Target, a bacterial HypC/HybG/HupF family hydrogenase formation chaperone (residues unprefixed): MCLSIPSQVVELHAGQESVTVDTMGVKRKVSSHLMSEPLALGDYVLIHIGFVMNKIDKADALESLALYQEIVEKLEQEENVS

Starting antibody Fv (heavy chain H:, light chain L:, each numbered sequentially): VH: QVQLQESGPGLVKPSETLSLTCTVSGFSVGNAVLHWVRQAPGKGLEWLGVIPGDGIKLYNTPFTSRLTISVDTSKNQFSLKLSSVTAADTAVYYCAREILFVLQHWGQGTLVTVSS VL: EIVLTQSPDFQSVTPKEKVTITCRASQSVSTNLHWYQQKPDQSPKLLIKHASTLQSGIPSRFSGSGSGTDFTLTINSLEAEDAATYYCQQTFDMPLTFGQGTKLEIK

This is the structural model for those sequences.
């Protein structure tokens, strides 16, 4: 749920079972070893800590990302009381 | 306001298990991505592992056999257990919260000394 | 594992001088590189996120630049309270790794 982040595949790492994804402008390398179907550039995927879980529809991904972006902006403004 | 606070025993004997708890307020551990990081005295920072609030976790490779990270949503707590400790495990231990892939909120840290 | 190498390890500096600290990654981390300040007996404090974005509440004399493998933290006019140890950190690939640190002291 709130821990699966929509991301877009922007690079394939042939022979490594990994891809680079873009999540709201931030690129990360994630494992694709759990996928039973191949990934392609531009695919939208759900990410769970370090690996791809599944593909998702572009329209759903963009809608979810808009919500995540609002949430993240609020969280980034929270004060940490030490 | 967000607060993270580490707690646990300051002294642990070699070969025993180090147990720490991070108690948080201002957010739910179930909706957060939480990390443990440590720092040996006078040394740099070392990442130990991460847990999203749903209990699935990833550990740094040297610790995979000794480290257990867990979450208790009812107590809003995030915990660490490190088994078979040695003097090399003496460090300040931090819990930290990730926001968009950045460790943004940190606890104050708690020193654990491993000594006979 | 991605190794981050900072330079210099240590620098003694005079207030109002410009200070530059570099961080070099062993392989590309895109812009997924962050800078922390740590004062004695305190936890790390986030200064710069995603290479160049200044964290809320951090003075504008701090700035970050770079992408790929070469990154720079700049303190444009050093203040006495900037004496601290500075760490870079990458979150591009697991395991997360930190640079070895750069200690700044005031002359």
């Amino acid at each position: 749920m709130c821990l699966s982040i929509p991301s877009q595949v922007v690079e394939l790492h042939a022979g490594q079972e990994s891809v680079t994804v873009d999540t709201m402008g931030v690129k990360r390398k994630v494992s694709s070893h759990l996928m039973s179907e191949p990934l392609a550039l531009g695919d939208y995927v759900l990410i769970h800590i370090g690996f791809v879980m599944n593909k998702i529809d572009k329209a759903d991904a963009l809608e979810s990302l808009a919500l995540y972006q609002e949430i993240v902006e609020k969280l980034e403004q929270e004060e940490n009381v030490s | 306001q967000v607060q993270l606070q580490e707690s646990g025993p300051g002294l642990v004997k070699p070969s025993e298990t180090l147990s720490l708890t991070c108690t948080v307020s201002g957010f739910s551990v179930g909706n957060a991505v939480l990390h443990w990081v440590r720092q040996a005295p006078g040394k740099g920072l070392e990442w130990l592992g991460v847990i999203p609030g749903d209990g699935i976790k990833l550990y740094n490779t040297p610790f995979t056999s000794r480290l257990t990270i867990s979450v208790d949503t009812s107590k809003n707590q995030f915990s660490l257990k490190l088994s078979s400790v040695t003097a090399a495990d003496t460090a300040v231990y931090y819990c930290a919260r990730e926001i968009l892939f950045v460790l943004q909120h940190w606890g104050q840290g708690t020193l654990v000394t491993v000594s006979s | 594992e991605i190794v981050l190498t900072q330079s210099p390890d240590f620098q003694s500096v005079t207030p109002k001088e410009k200070v530059t600290i570099t961080c070099r990654a062993s392989q590309s981390v895109s812009t997924n590189l962050h800078w922390y300040q740590q004062k004695p007996d305190q936890s790390p404090k986030l200064l710069i996120k995603h290479a160049s974005t200044l964290q809320s509440g951090i003075p504008s004399r701090f700035s970050g630049s770079g992408s790929g493998t070469d990154f720079t933290l700049t303190i444009n006019s050093l203040e006495a309270e900037d004496a601290a140890t500075y760490y870079c950190q990458q979150t591009f690939d697991m395991p997360l790794t930190f640079g070895q640190g750069t200690k700044l002291e005031i002359k």

Every structure and effect on binding reported here comes from computation, not experiment.

## Candidate 1

H:G53F changes a CDR-H2 glycine that grazes L3, and H:F101E replaces a CDR-H3 ring lying against I5, T23, V26 and R28. The pair is computed to be strongly unfavorable. No reliable pose emerges, though a charge plausibly sits badly among the ring's partly nonpolar neighbors.

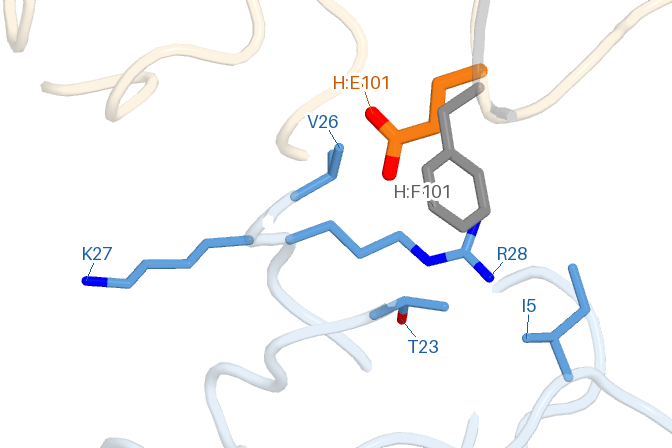
H:F101E (old side chain gray, new orange) with target residues I5, T23, V26 and R28 (blue). Dashes in these pictures mark polar contacts in a single prediction; the discussion ignores those that don't recur across predictions.

## Candidate 2

In CDR-H3, H:R97K alters the salt-bridge partner of E78, and H:Q104H replaces a hydrogen bond donor to the E76 backbone. This is a poorer predicted binder than the start. H:K97 only brushes L75 and E79, while H:H104 contacts E76 and bonds to E79. The pose shifts and framework H:V2 loses its hold on E78, E79 and V81, which may explain the cost.

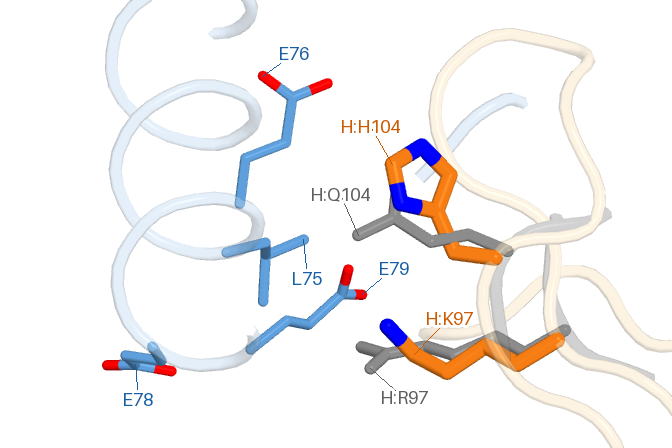
H:R97K and H:Q104H with L75, E76, E78 and E79.

## Candidate 3

H:R97H alone changes the arginine paired with E78. Predicted binding is essentially unchanged, and the start remains the incumbent. The histidine rests on L75, so the salt bridge appears replaceable.

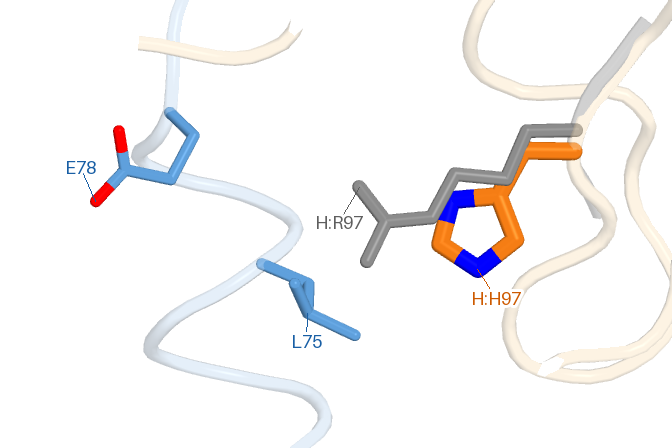
H:R97H with L75 and E78.

## Candidate 4

H:G30L changes a CDR-H1 residue with no steady contact. In CDR-L3, L:F92Q replaces a ring touching T20, K27, R28 and K29, and L:D93W a neighbor of K29. The result is a much poorer predicted binder. In a shifted pose, H:L30 reaches M1 and L3, L:W93 meets G50, and L:Q92 just bonds to the K29 backbone. Lost aromatic packing probably contributes.

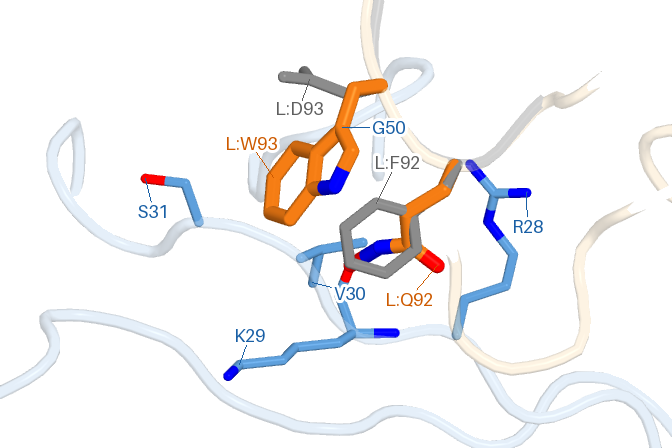
L:F92Q and L:D93W with R28, K29 and G50, the old binder overlaid on the new pose.

## Candidate 5

H:A32R changes a CDR-H1 residue lacking steady contact, L:S30G a CDR-L1 residue grazing K27, and L:D93E the acid beside K29. Together they are computed to be unfavorable. H:R32 touches L75 and pairs with E78, L:G30 loses contact, and L:E93 stays on K29. The loss of H:V2's backbone bonds to E79 and V81 may outweigh the new salt bridge.

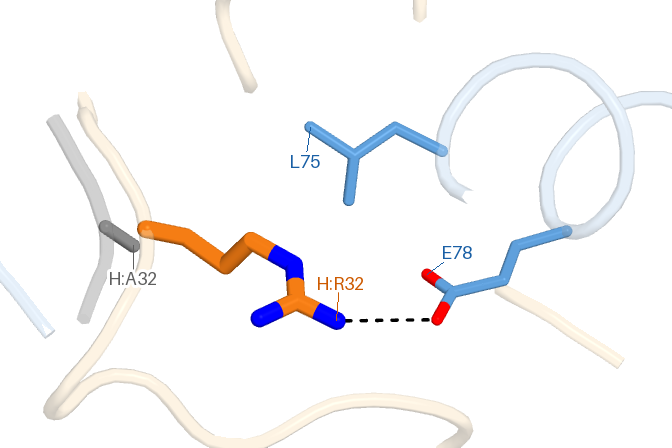
H:A32R with L75 and E78.

## Candidate 6

H:P52K replaces the CDR-H2 proline against L3, H48 and I49. In CDR-H3, H:I99W changes the residue on L75 and E76, and H:F101Y the ring on I5, T23, V26 and R28. The combination is computed to be highly unfavorable. H:K52 keeps only I49, H:W99 meets V72 and L75, and H:Y101 bonds to T23 and R28 but leaves I5. The pose shifts, perhaps from added bulk, and H:V2 again loses contacts.

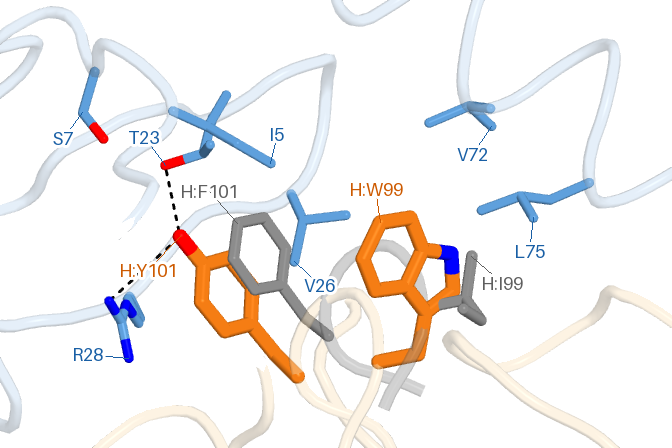
H:I99W and H:F101Y with I5, T23, V26, R28, V72 and L75.

## Candidate 7

H:I99K replaces the isoleucine on helical L75 and E76, and L:F92S the ring on T20 and K27 through K29. A far poorer predicted binder results. Its pose is too uncertain to read, but removing hydrophobic packing at both sites is a likely cause.

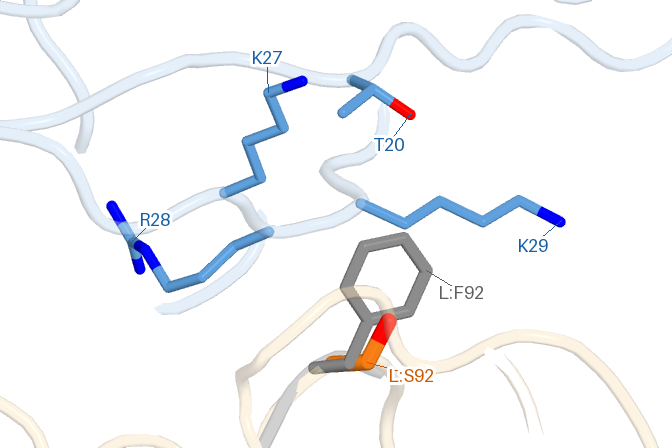
L:F92S with T20, K27, R28 and K29, overlaid on the incumbent's pose.

## Candidate 8

L:N32S shortens a CDR-L1 residue bonded to the K27 backbone, and L:T91S trims a CDR-L3 residue grazing R28. The pair is computed to be favorable and becomes the incumbent. Both serines keep their predecessors' contacts, which leaves the gain unexplained.

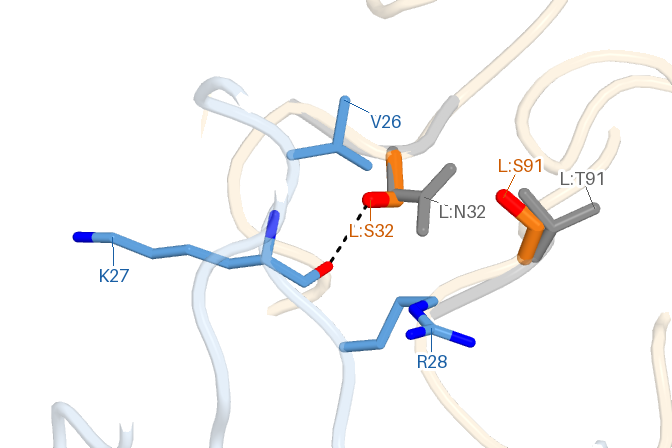
L:N32S and L:T91S with V26, K27 and R28.

## Candidate 9

H:L100F enlarges a CDR-H3 leucine that touches M24 and V72 in the incumbent. This is a better predicted binder, and the mutation is carried forward. The ring keeps both contacts and adds V26 and Y68. It probably fills the hydrophobic space between the target's strand and helix more completely.

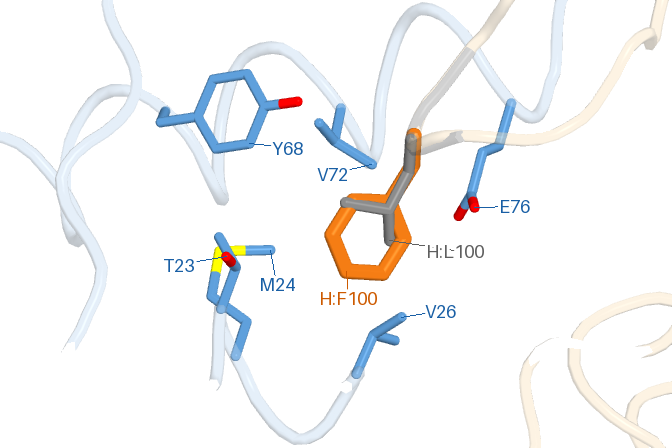
H:L100F with M24, V26, Y68 and V72.

## Candidate 10

L:F92S, now alone, removes the ring lying across T20, K27, R28 and K29. It is computed to be strongly unfavorable. The backbone bond to K29 survives but the packing disappears, suggesting that what matters is the ring's cover of this strand surface, including the nonpolar stems of its basic residues.

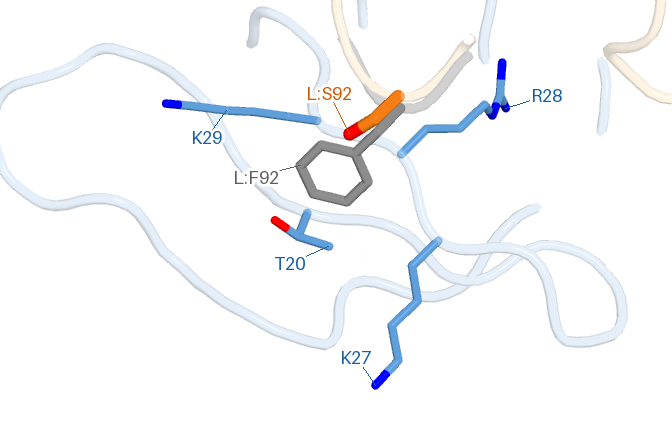
L:F92S with T20, K27, R28 and K29.

## Candidate 11

H:I99Y changes the isoleucine facing the target helix, L:S32K the serine bonded to the K27 backbone, and L:H50V a CDR-L2 histidine on V26. The candidate is a much poorer predicted binder. Crowding by tyrosine or lysine is possible, but without a dependable pose the cause stays open.

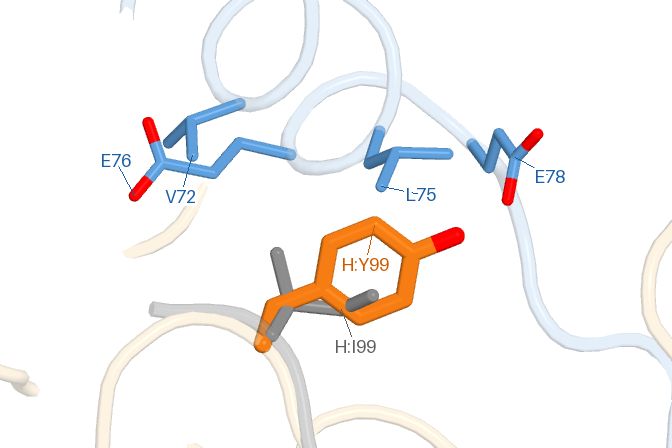
H:I99Y with V72, L75, E76 and E78, overlaid on the incumbent's pose.

## Candidate 12

H:D54G removes a CDR-H2 side chain that touches L3 and bonds to H48, while L:T31S trims a CDR-L1 residue skimming G25. The computed effect is about neutral, so the incumbent stays. Neither new residue holds a steady contact, implying that the old contacts contribute little.

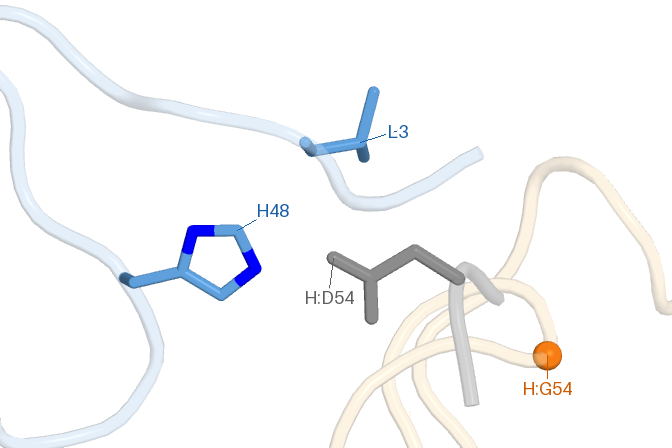
H:D54G with L3 and H48.

## Candidate 13

H:G55D changes a CDR-H2 glycine without steady contact. H:Q104L replaces a glutamine bonded to the L75 and E76 backbones, and L:S32N restores the starting residue beside K27. The set is computed to be favorable and becomes the incumbent. H:D55 stays off the target, H:L104 lies against E76, and L:N32 keeps the K27 bond while adding V26. CDR-H2 contacts also rearrange, with H:P52 bonding to H48 and H:I56 moving to F51. Better packing may be responsible, but no single mutation can be credited.

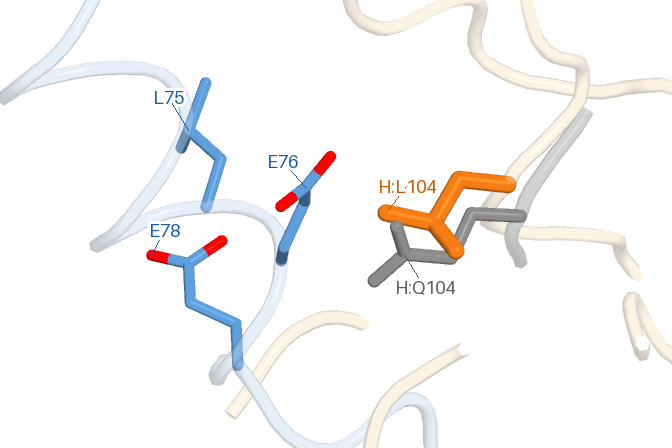
H:Q104L with L75, E76 and E78.

## Candidate 14

H:A32N changes a CDR-H1 alanine that now brushes L3. Predicted binding hardly moves, and the mutation is not kept. The asparagine only skims M1 and L3, consistent with a peripheral position.

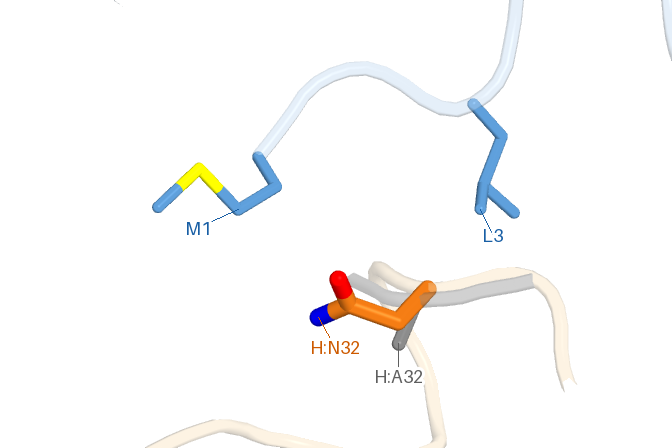
H:A32N with M1 and L3.

## Candidate 15

H:G30T alters a glycine grazing L3, L:N32V the asparagine on V26 and K27, and L:F92P the ring spanning T20 and K27 through K29. This makes a far poorer predicted binder. H:T30 scarcely reaches M1, and L:V32 touches V26 and R28 without the K27 bond. L:P92 retains only R28 and loses the K29 backbone bond. The diminished hold on this strand probably accounts for much of the drop.

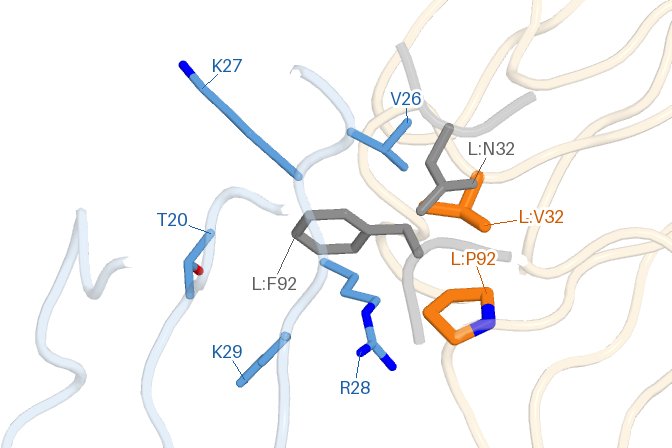
L:F92P and L:N32V with T20, V26, K27, R28 and K29.

## Candidate 16

H:F100S removes the ring among T23, M24, V26, Y68 and V72. H:F101W enlarges its neighbor on T23, V26, R28 and I47, and L:D93I changes the acid on K29. The trio is computed to be very unfavorable. H:S100 makes only glancing contacts, H:W101 gains I5 and M24 but loses I47, and L:I93 stays on K29. Emptying the space around H:100 is a likely cost, though it is not isolated.

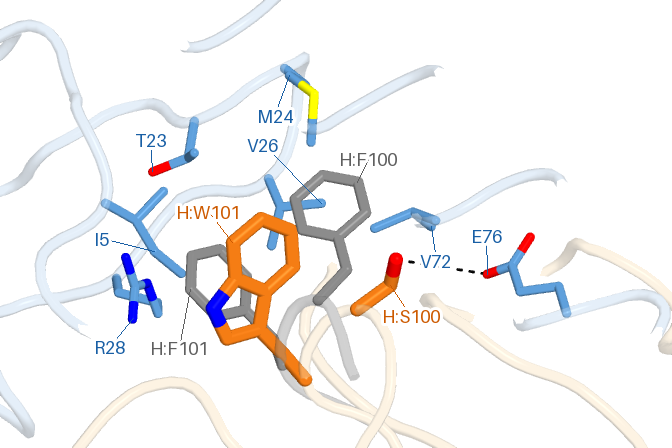
H:F100S and H:F101W with I5, T23, M24, V26, R28 and V72.

## Candidate 17

H:F101K replaces the ring on T23, V26, R28 and I47, and H:L104H the leucine on E76. The outcome is a much poorer predicted binder. H:H104 still touches E76, but H:K101 keeps only R28, placing like charges together. Repulsion and lost packing plausibly both contribute.

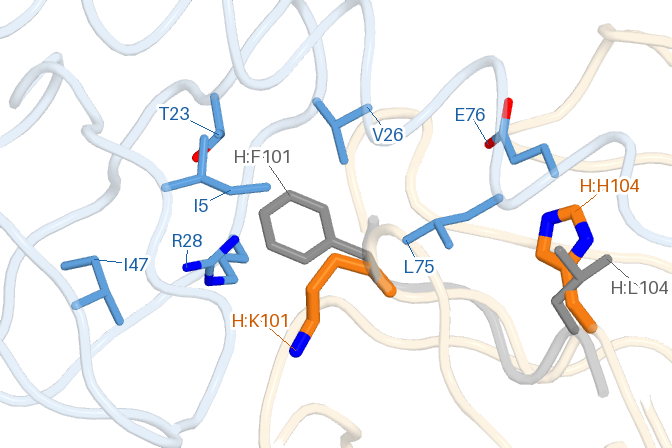
H:F101K and H:L104H with T23, V26, R28, I47 and E76.

## Final design

Candidate 13 is the best of the series and a far better predicted binder than the start. It carries H:G55D, H:L100F, H:Q104L and L:T91S, and its interface is modelled with confidence.

Sequence: VH: QVQLQESGPGLVKPSETLSLTCTVSGFSVGNAVLHWVRQAPGKGLEWLGVIPGDDIKLYNTPFTSRLTISVDTSKNQFSLKLSSVTAADTAVYYCAREIFFVLLHWGQGTLVTVSS VL: EIVLTQSPDFQSVTPKEKVTITCRASQSVSTNLHWYQQKPDQSPKLLIKHASTLQSGIPSRFSGSGSGTDFTLTINSLEAEDAATYYCQQSFDMPLTFGQGTKLEIK

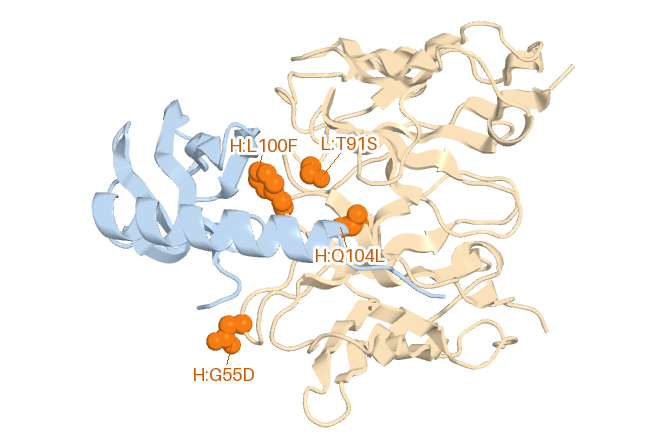
The final complex, with the target pale blue, the binder pale orange and side chains that differ from the start as orange spheres.

## What the predictions favor

The predictions favor phenylalanine at three positions around the target's T20 to K29 segment. H:F100 spans from M24 and V26 to helical Y68 and V72, and L:F92 covers T20 and K27 through K29. Single mutations support both. H:F101 sits against T23, V26, R28 and I47. Every candidate replacing it fares much worse, though always with other mutations present.

Around these rings, the favored design has H:I99 on V72 and L75, H:L104 on E76, and a small polar residue at L:32 bonding to the K27 backbone. H:P52 lies on H48 and I49, and H:V2 pairs with the backbone of the target's tail. There is latitude elsewhere, since histidine at H:97, glycine at H:54 and asparagine at H:32 leave predicted binding about level.

The predictions argue most directly against losing the ring at L:92. On the weaker evidence of combined mutations, they also disfavor shrinking H:100, putting either charge at H:101, and placing large aromatics or lysine at H:99.